Minibinder design against the bacterial endonuclease RuvC

Target sequence, crossover junction endodeoxyribonuclease RuvC: MRILGIDPGLQRTGWAVITLERFHPQVVEAGLIRTRARQTPEQRLQEIHLGVGEVIEALHPEVAVVEALYAHYRHPRTAILMGHARGVIFLAAAERNLPVKSYSATRIKKVLTGNGLASKAQVQRTVQAVLRLPLLPEPADVADALAVALCHAHTLRQERGAGWKPAAPAR

Starting minibinder, 65 residues: MEIYVSKPPPGHNAEEKWKLYYEIGEIAYKNDFSFKTTRELAKMLAKAKDLEAMRKYLKEVDEEN

Modelled complex:
Amino acid sequence: MRILGIDPGLQRTGWAVITLERFHPQVVEAGLIRTRARQTPEQRLQEIHLGVGEVIEALHPEVAVVEALYAHYRHPRTAILMGHARGVIFLAAAERNLPVKSYSATRIKKVLTGNGLASKAQVQRTVQAVLRLPLLPEPADVADALAVALCHAHTLRQERGAGWKPAAPAR
Amino acid sequence: MEIYVSKPPPGHNAEEKWKLYYEIGEIAYKNDFSFKTTRELAKMLAKAKDLEAMRKYLKEVDEEN
């Protein structure tokens, strides 16, 4: 089963595709859709929509998992722009009959690390360990997309009565 | 579009290939490469037996654009 995780953002949208075989996750590919300062908001949204569509068509995920919006009342413009980015991602998935799931940032952190307030570094180390990556995943947007996908993979494994655990910390 | 992380290749040079995937991503962003072009470079790296030749090729690709 292939799971597409997405960390939405108007300037930077992280994406990651993992496989879940025998409930052991592996990275297929991951990357970042970056828009440019010279682009208008509508041009940035077009690029995100096209890029997500290209990822779906190239890598054939069976589900898209998108981080749920975090509304912050002190930053309403940012929340609106995040909603726009999320909207075009949902459209790209719907156009290809790809089901969409969402998880909150707190849920993702708690599922992966046991701590809903986990630091960025703690999440990155856990992603590295679970996926057996040779280096810490960077940039943060890619690490976050991997974490979104892994959260769903863990959820599926629990629903089928099989659990996973992070690899032990390096000695 | 960039690729920063790809399926880790098996073998003794996995860390070196991993770093080159990041370089492909930066070159792709710098030069505004399509997703298809970026994936072709990543596929070349995955199959590469001579990573020095691959580095030289990536440098030429970056310099030409």

The site centred on a target strand running from V27 to R34, which the binder's short N-terminal strand joined through backbone hydrogen bonds. On one side, target W15, E54, V55 and A58 formed a mostly nonpolar patch that met the binder's second helix. On the other, the target loop from L133 to P139 met its first helix. Target E29, R34 and R36 offered charged partners.

All structures and outcomes here are computed predictions, with no measured affinities behind them. Each candidate was made from the current lead, initially the starting design, and compared with it. Swaps always refer to binder positions.

Candidate 1 carried F35E, replacing a second-helix ring that rested on target W15, E54, V55 and A58. It was far inferior by the score. No reliable bound arrangement was predicted, probably because the swap removed hydrophobic packing and brought a negative charge near target E54.

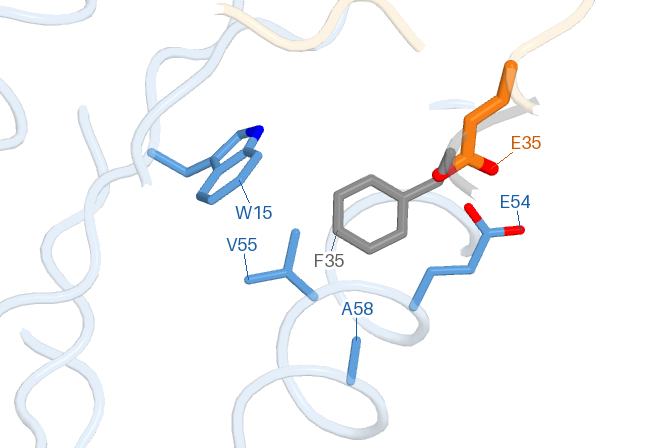
F35E beside target W15, E54, V55 and A58, with the old side chain in gray, the new one in orange and target residues in blue. In every panel, a dashed line is a polar contact in that particular model; the discussion ignores those that don't recur across predictions.

Candidate 2 combined E2D and I3F in the binder's strand. E2 had made a backbone hydrogen bond to target L32 and a salt bridge to R34, while I3 lay against target W15. The score was essentially unchanged, and the starting design stayed. D2 kept only packing against target R34, and F3 just grazed G31 and L32. Binder R39 gained contact with target A58, but the contacts do not explain why the strand's losses cost so little.

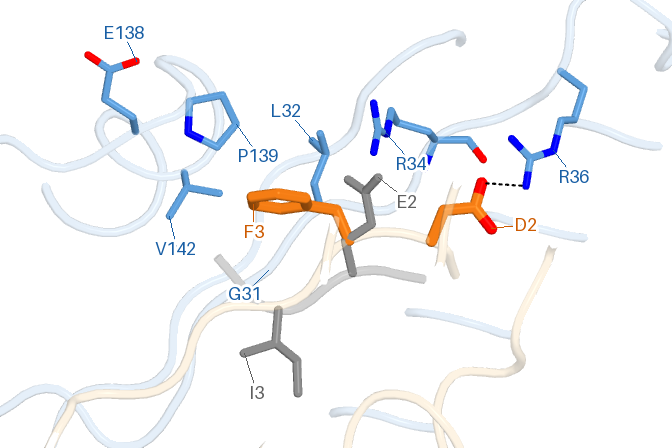
E2D and I3F with target G31, L32, R34 and nearby residues.

Candidate 3 made two swaps in the first helix, W18Q and Y29K. W18 had covered target L133, P134 and L135, and Y29 had leaned on target R34 and R36, with a backbone hydrogen bond to the latter. This design was far superior by the score and became the current lead, carrying both swaps forward. Q18 stayed against target L135 and hydrogen-bonded to its backbone. K29 touched target R34 despite their like charges, and binder E26 lost its salt bridge to that arginine. An amide satisfying the loop's backbone seems the likelier benefit, although this candidate did not separate the swaps.

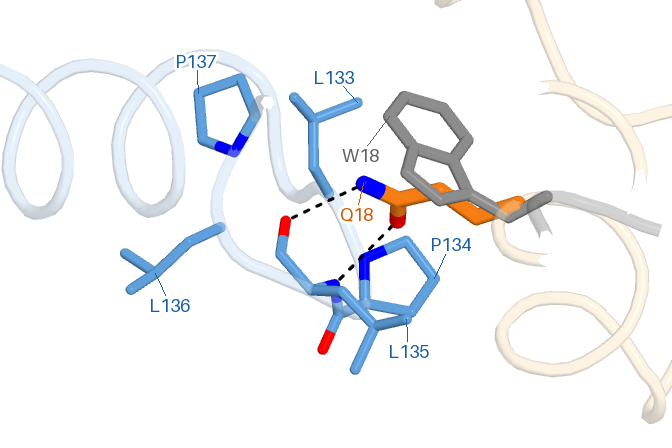
W18Q beside the target loop from L133 to P137.

Candidate 4 paired S6A with K29E. The serine had hydrogen-bonded to the backbone of target V28, and the lysine had sat against target R34. By the score, the pair was far inferior. The new glutamate formed a salt bridge with R34, but A6 had no hydroxyl to offer, binder M1 left target W15 and V55, and binder E2 lost its backbone bond to target L32. Loosening of the N-terminal strand may have outweighed the improved charge match.

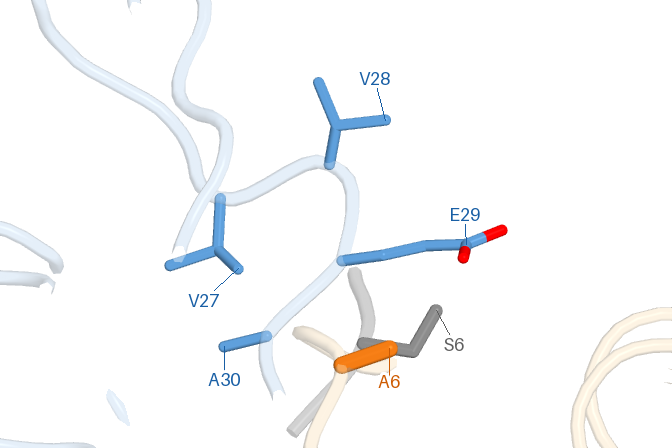
S6A alongside target V27, V28, E29 and A30.

In candidate 5, Q18D replaced the glutamine that touched target L135 and bonded to its backbone. The result was far inferior by the score, and the binder could not be placed with confidence. Aspartate is shorter, charged and unable to donate a side-chain hydrogen bond, so it probably could not engage the loop as the amide had.

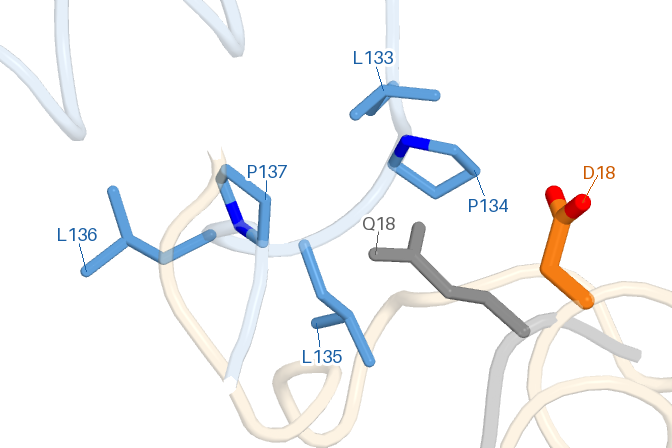
Q18D laid onto the earlier design's pose, with target L133 to P137.

Candidate 6 introduced K7P just past the binder's strand, where K7 had shared a backbone hydrogen bond with target V28. It proved inferior by the score. Proline packed against target V27 and V28, but the bond was gone. Proline has no backbone NH, and its packing apparently did not make up for the shortened pairing.

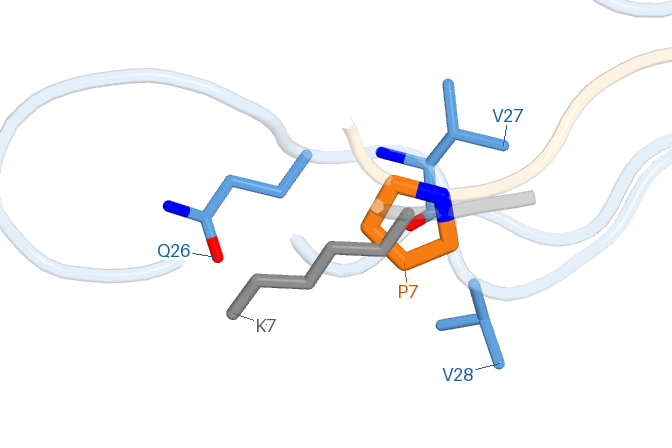
K7P next to target Q26, V27 and V28.

Candidate 7 carried E2D alone. In the current lead, E2 lay against target L32 and R34, with a backbone bond to the first and a salt bridge to the second. The swap left the design far inferior by the score. D2 retained the polar interactions but lost the packing, suggesting that glutamate's extra methylene mattered here. The same swap had been tolerated alongside I3F in the starting design, so its cost seemed to depend on context.

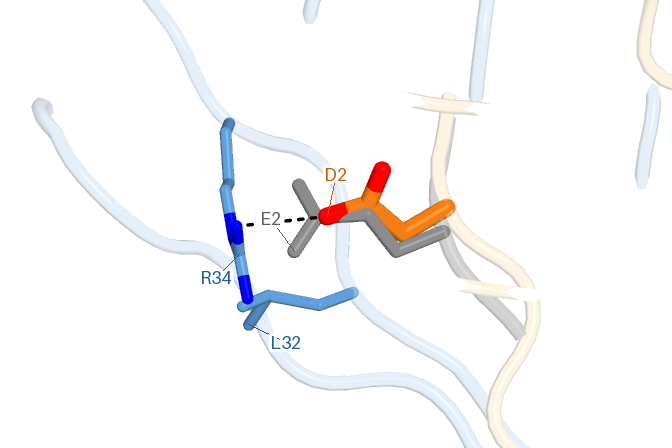
E2D with target L32 and R34.

Candidate 8 brought together E2M, V5I and S6D. Besides the contacts of E2 with target L32 and R34, these involved V5, which touched target V27 and paired with A30, and S6, which bonded to target V28. The combination was far inferior by the score. The binder shifted so that its M1 paired with target L32 and its I3 with target A30, while M2 met target W15 and E29, I5 met L133, and D6 only brushed P134. This looked like a slip in strand register, which cannot be assigned to any one swap.

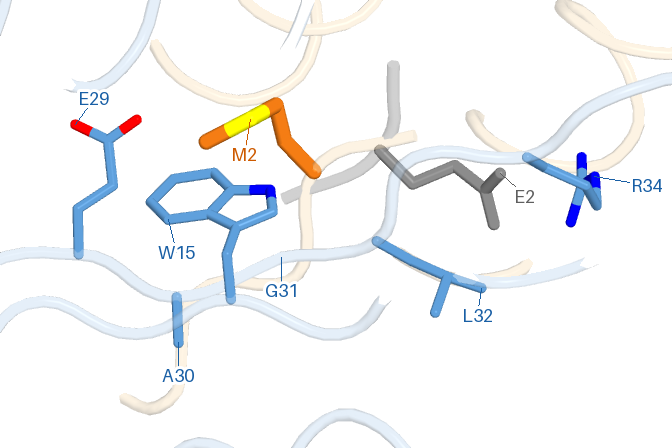
E2M with target W15, E29 to L32, and R34.

Candidate 9 carried Q18M, again changing the residue bonded to the backbone of target L135. By the score it came out far inferior. Methionine spread over target L133, P134 and L135, much as tryptophan had, but made no hydrogen bond. New bonds from binder Y22 to the same loop did not compensate. Since methionine is close to glutamine in size, the result pointed to the amide as the useful feature.

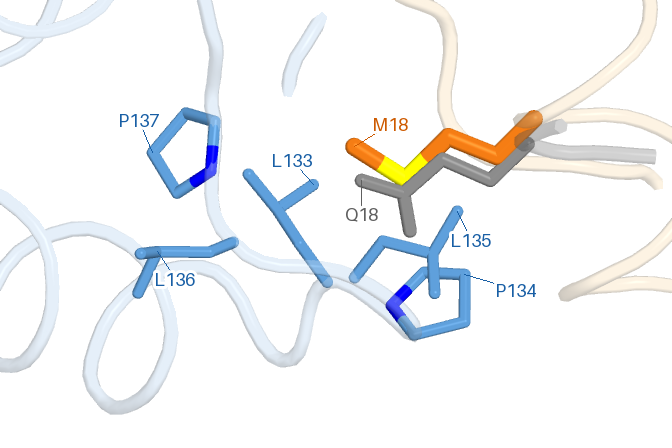
Q18M beside target L133, P134, L135, L136 and P137.

Candidate 10 combined M1Q, S6A and R39F. M1 had nestled among target W15, I33, G51 and V55, S6 had bonded to target V28, and R39 had formed a salt bridge with target E29 while touching A58. This set was far inferior by the score and gave no dependable model of the complex. Losing the nonpolar anchor, the hydrogen bond or the charge pair could each have contributed.

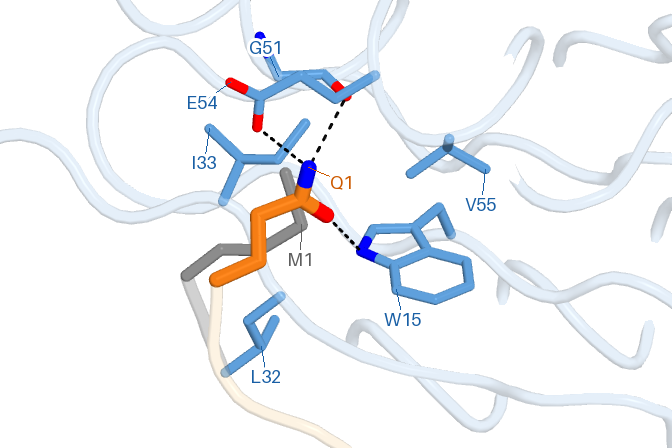
M1Q among target W15, L32, I33, G51, E54 and V55.

Candidate 11 had the single swap R39Q, at the arginine that reached target E29 and A58. It was far inferior to the current lead by the score. The prediction settled on no convincing placement, which suggests that a shorter, neutral side chain could not stand in for the salt bridge.

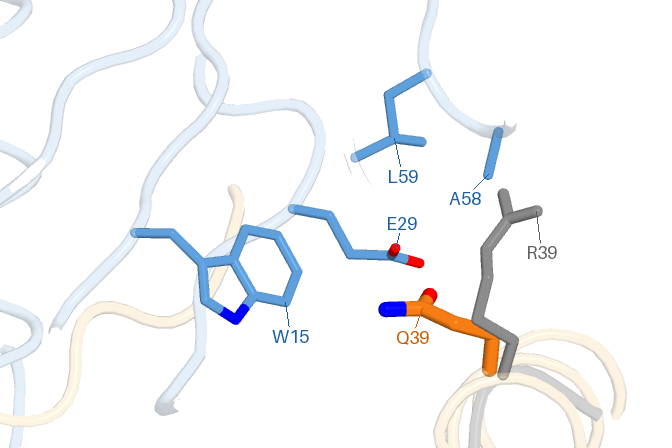
R39Q laid onto the earlier design's pose, with target W15, E29, A58 and L59.

Candidate 12 joined V5F with Q18W. V5 had contacted target V27 and A30, and Q18 had held target L135. The score placed it as far inferior. F5 kept the backbone bond to target A30 but packed on L133, and W18 covered the loop without bonding to it. Binder Y4 also lost target V142, and binder S6 lost its bond to V28. The missing amide fits the earlier results at position 18, though two bulky rings near target L133 may also have crowded each other.

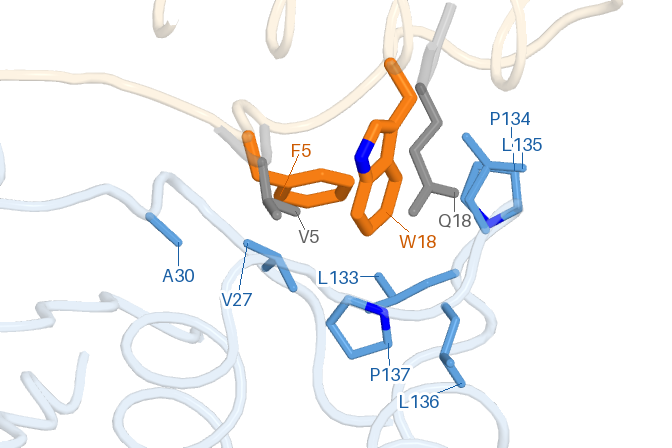
V5F and Q18W with target V27, A30 and L133 to P137.

Candidate 13 carried E2F and A42D. E2 had engaged target L32 and R34, whereas A42, in the second helix, only skimmed target E29. Together they were far inferior by the score, with no trustworthy bound pose. The swaps removed an acid beside a target arginine and added one near a target glutamate, and either could have been responsible.

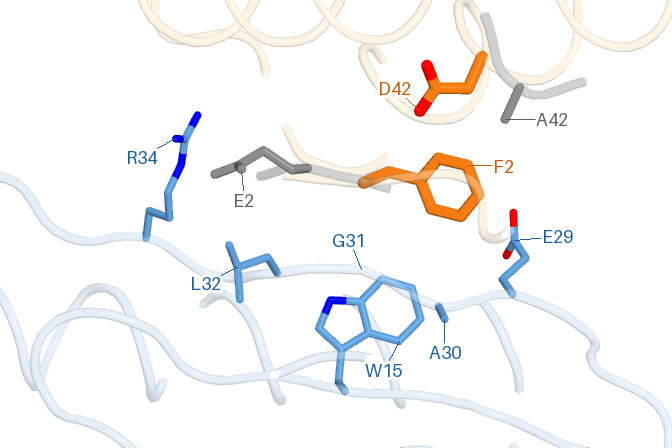
E2F and A42D with target W15, E29 to L32, and R34.

Candidate 14 combined V5I, E15N and R39H. V5 had sat at target V27 and A30, E15 against target P134 and L135, and R39 at target E29 and A58. The outcome by the score was far inferior, and the binder's position was left uncertain. Histidine is shorter than arginine and mostly neutral, so loss of the salt bridge is a plausible cause, as with R39Q, although the other swaps may have added to it.

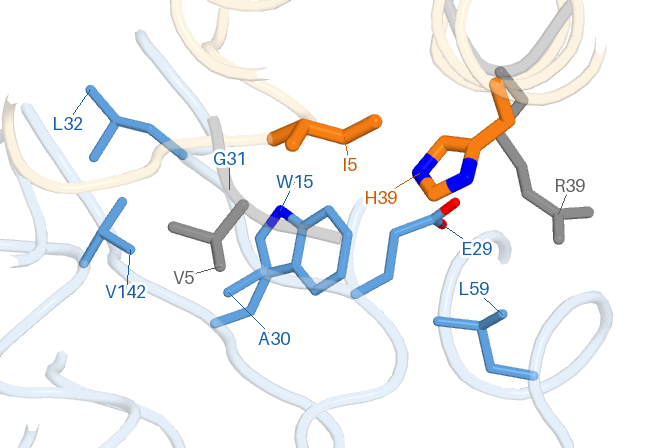
V5I and R39H laid onto the earlier design's pose, with target W15, E29 to L32, L59 and V142.

Candidate 15 made the swap K29D, at the lysine lying against the similarly charged target R34. It was inferior by the score. D29 formed salt bridges with target R34 and R36, but the binder moved, and its M1 came away from target W15, I33 and G51. As with K29E, an acid here gained charge pairing while the N-terminus lost packing, apparently a poor trade.

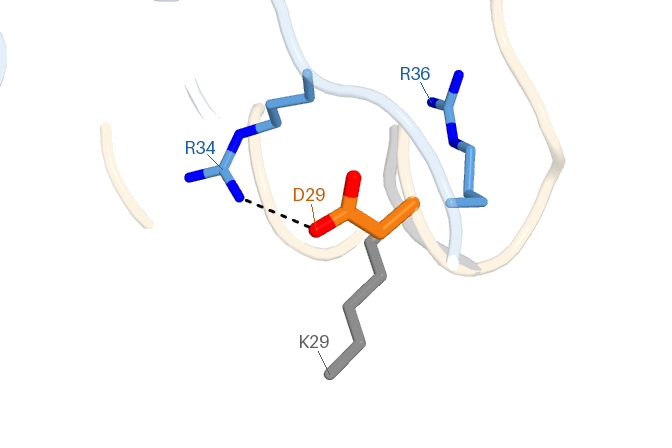
K29D with target R34 and R36, the old binder laid onto the new pose.

Candidate 16 carried V5L, where valine had touched target V27 and paired with the backbone of A30. The design was superior by the score and became the current lead, adding V5L to W18Q and Y29K. L5 kept the backbone bond but showed no steady packing on V27, and binder R39 gained packing against target E29. Leucine may fit this nonpolar spot better, but the contacts do not clearly explain the gain.

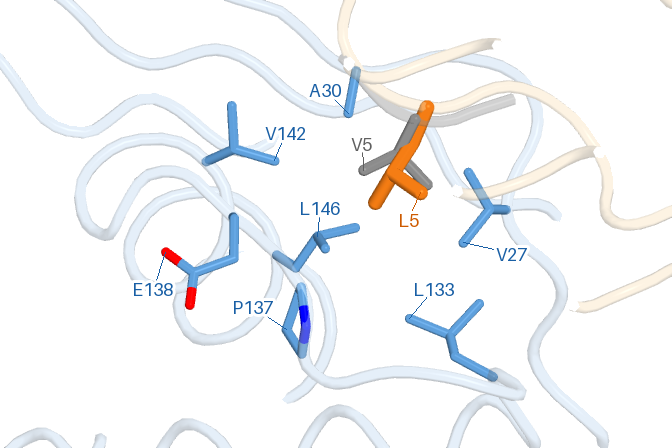
V5L with target V27, A30, L133, P137, E138, V142 and L146.

Candidate 17 combined S6G, P8L and K29F. S6 had bonded to target V28, P8 had made no lasting target contact, and K29 lay against target R34 with a backbone hydrogen bond to R36. By the score this was superior, and all three swaps were kept. G6 gave up the serine's bond, L8 reached target P134, and F29 packed on target R34 and R36 while keeping the backbone bond. Target R34 lost its salt bridge with binder E2 but gained one with E26, along with a hydrogen bond from Y4. Added packing and relief of charge repulsion probably helped, though no swap was tested alone.

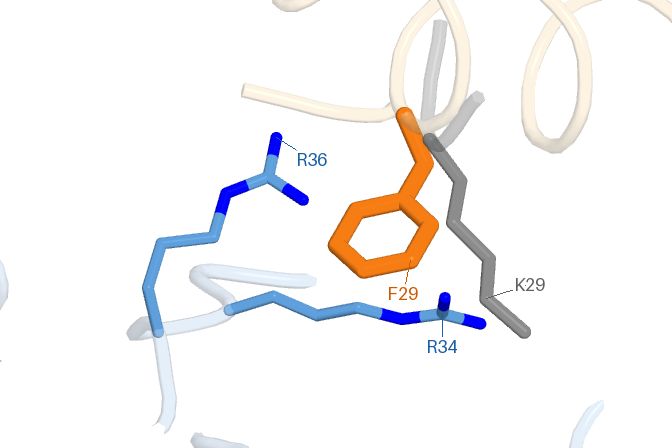
K29F beside target R34 and R36.

Candidate 17 was the best design overall, with this sequence: MEIYLGKLPPGHNAEEKQKLYYEIGEIAFKNDFSFKTTRELAKMLAKAKDLEAMRKYLKEVDEEN

It differed from the start by V5L, S6G, P8L, W18Q and Y29F, and was far superior to it by the score. In its confidently predicted interface, L5 lay against target V27 and L133, and Q18 bonded to the backbones of target L135 and L136.

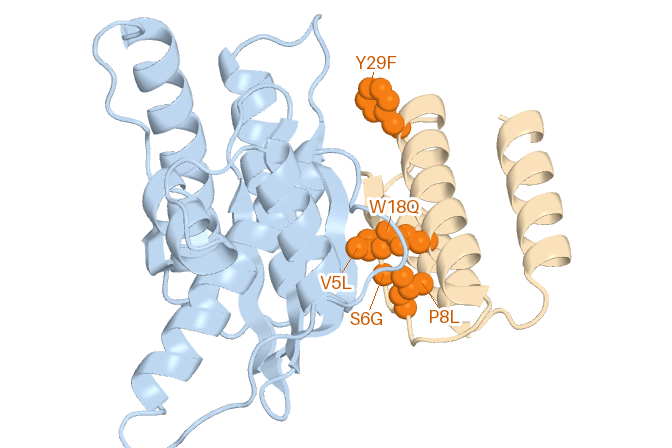
The whole final complex, with the target in pale blue, the binder in pale orange and side chains that differ from the start as orange spheres.

Against this target, the predictions favored a binder strand held in register, with the backbones of binder positions 2, 4, 5 and 7 bonded to target L32, A30 and V28. Glutamate suited position 2, Y4 packed toward target P139 and V142, and leucine was preferred over valine at 5. Hydrophobic binder residues M1, I3 and F35 covered the patch around target W15, and arginine at 39 paired with target E29. At the target's L135 loop, the predictions favored glutamine at binder position 18, which could both pack and hydrogen-bond to the backbone. An aromatic ring at 29 against target R34 and R36, and leucine at 8 against target P134, were favored as part of a set with glycine at 6.

The predictions went against acids at binder positions 18, 29 and 35, a purely hydrophobic side chain at 18, proline at 7, shortening E2 on its own and replacing R39. New salt bridges did not pay when M1 lost its packing at the same time.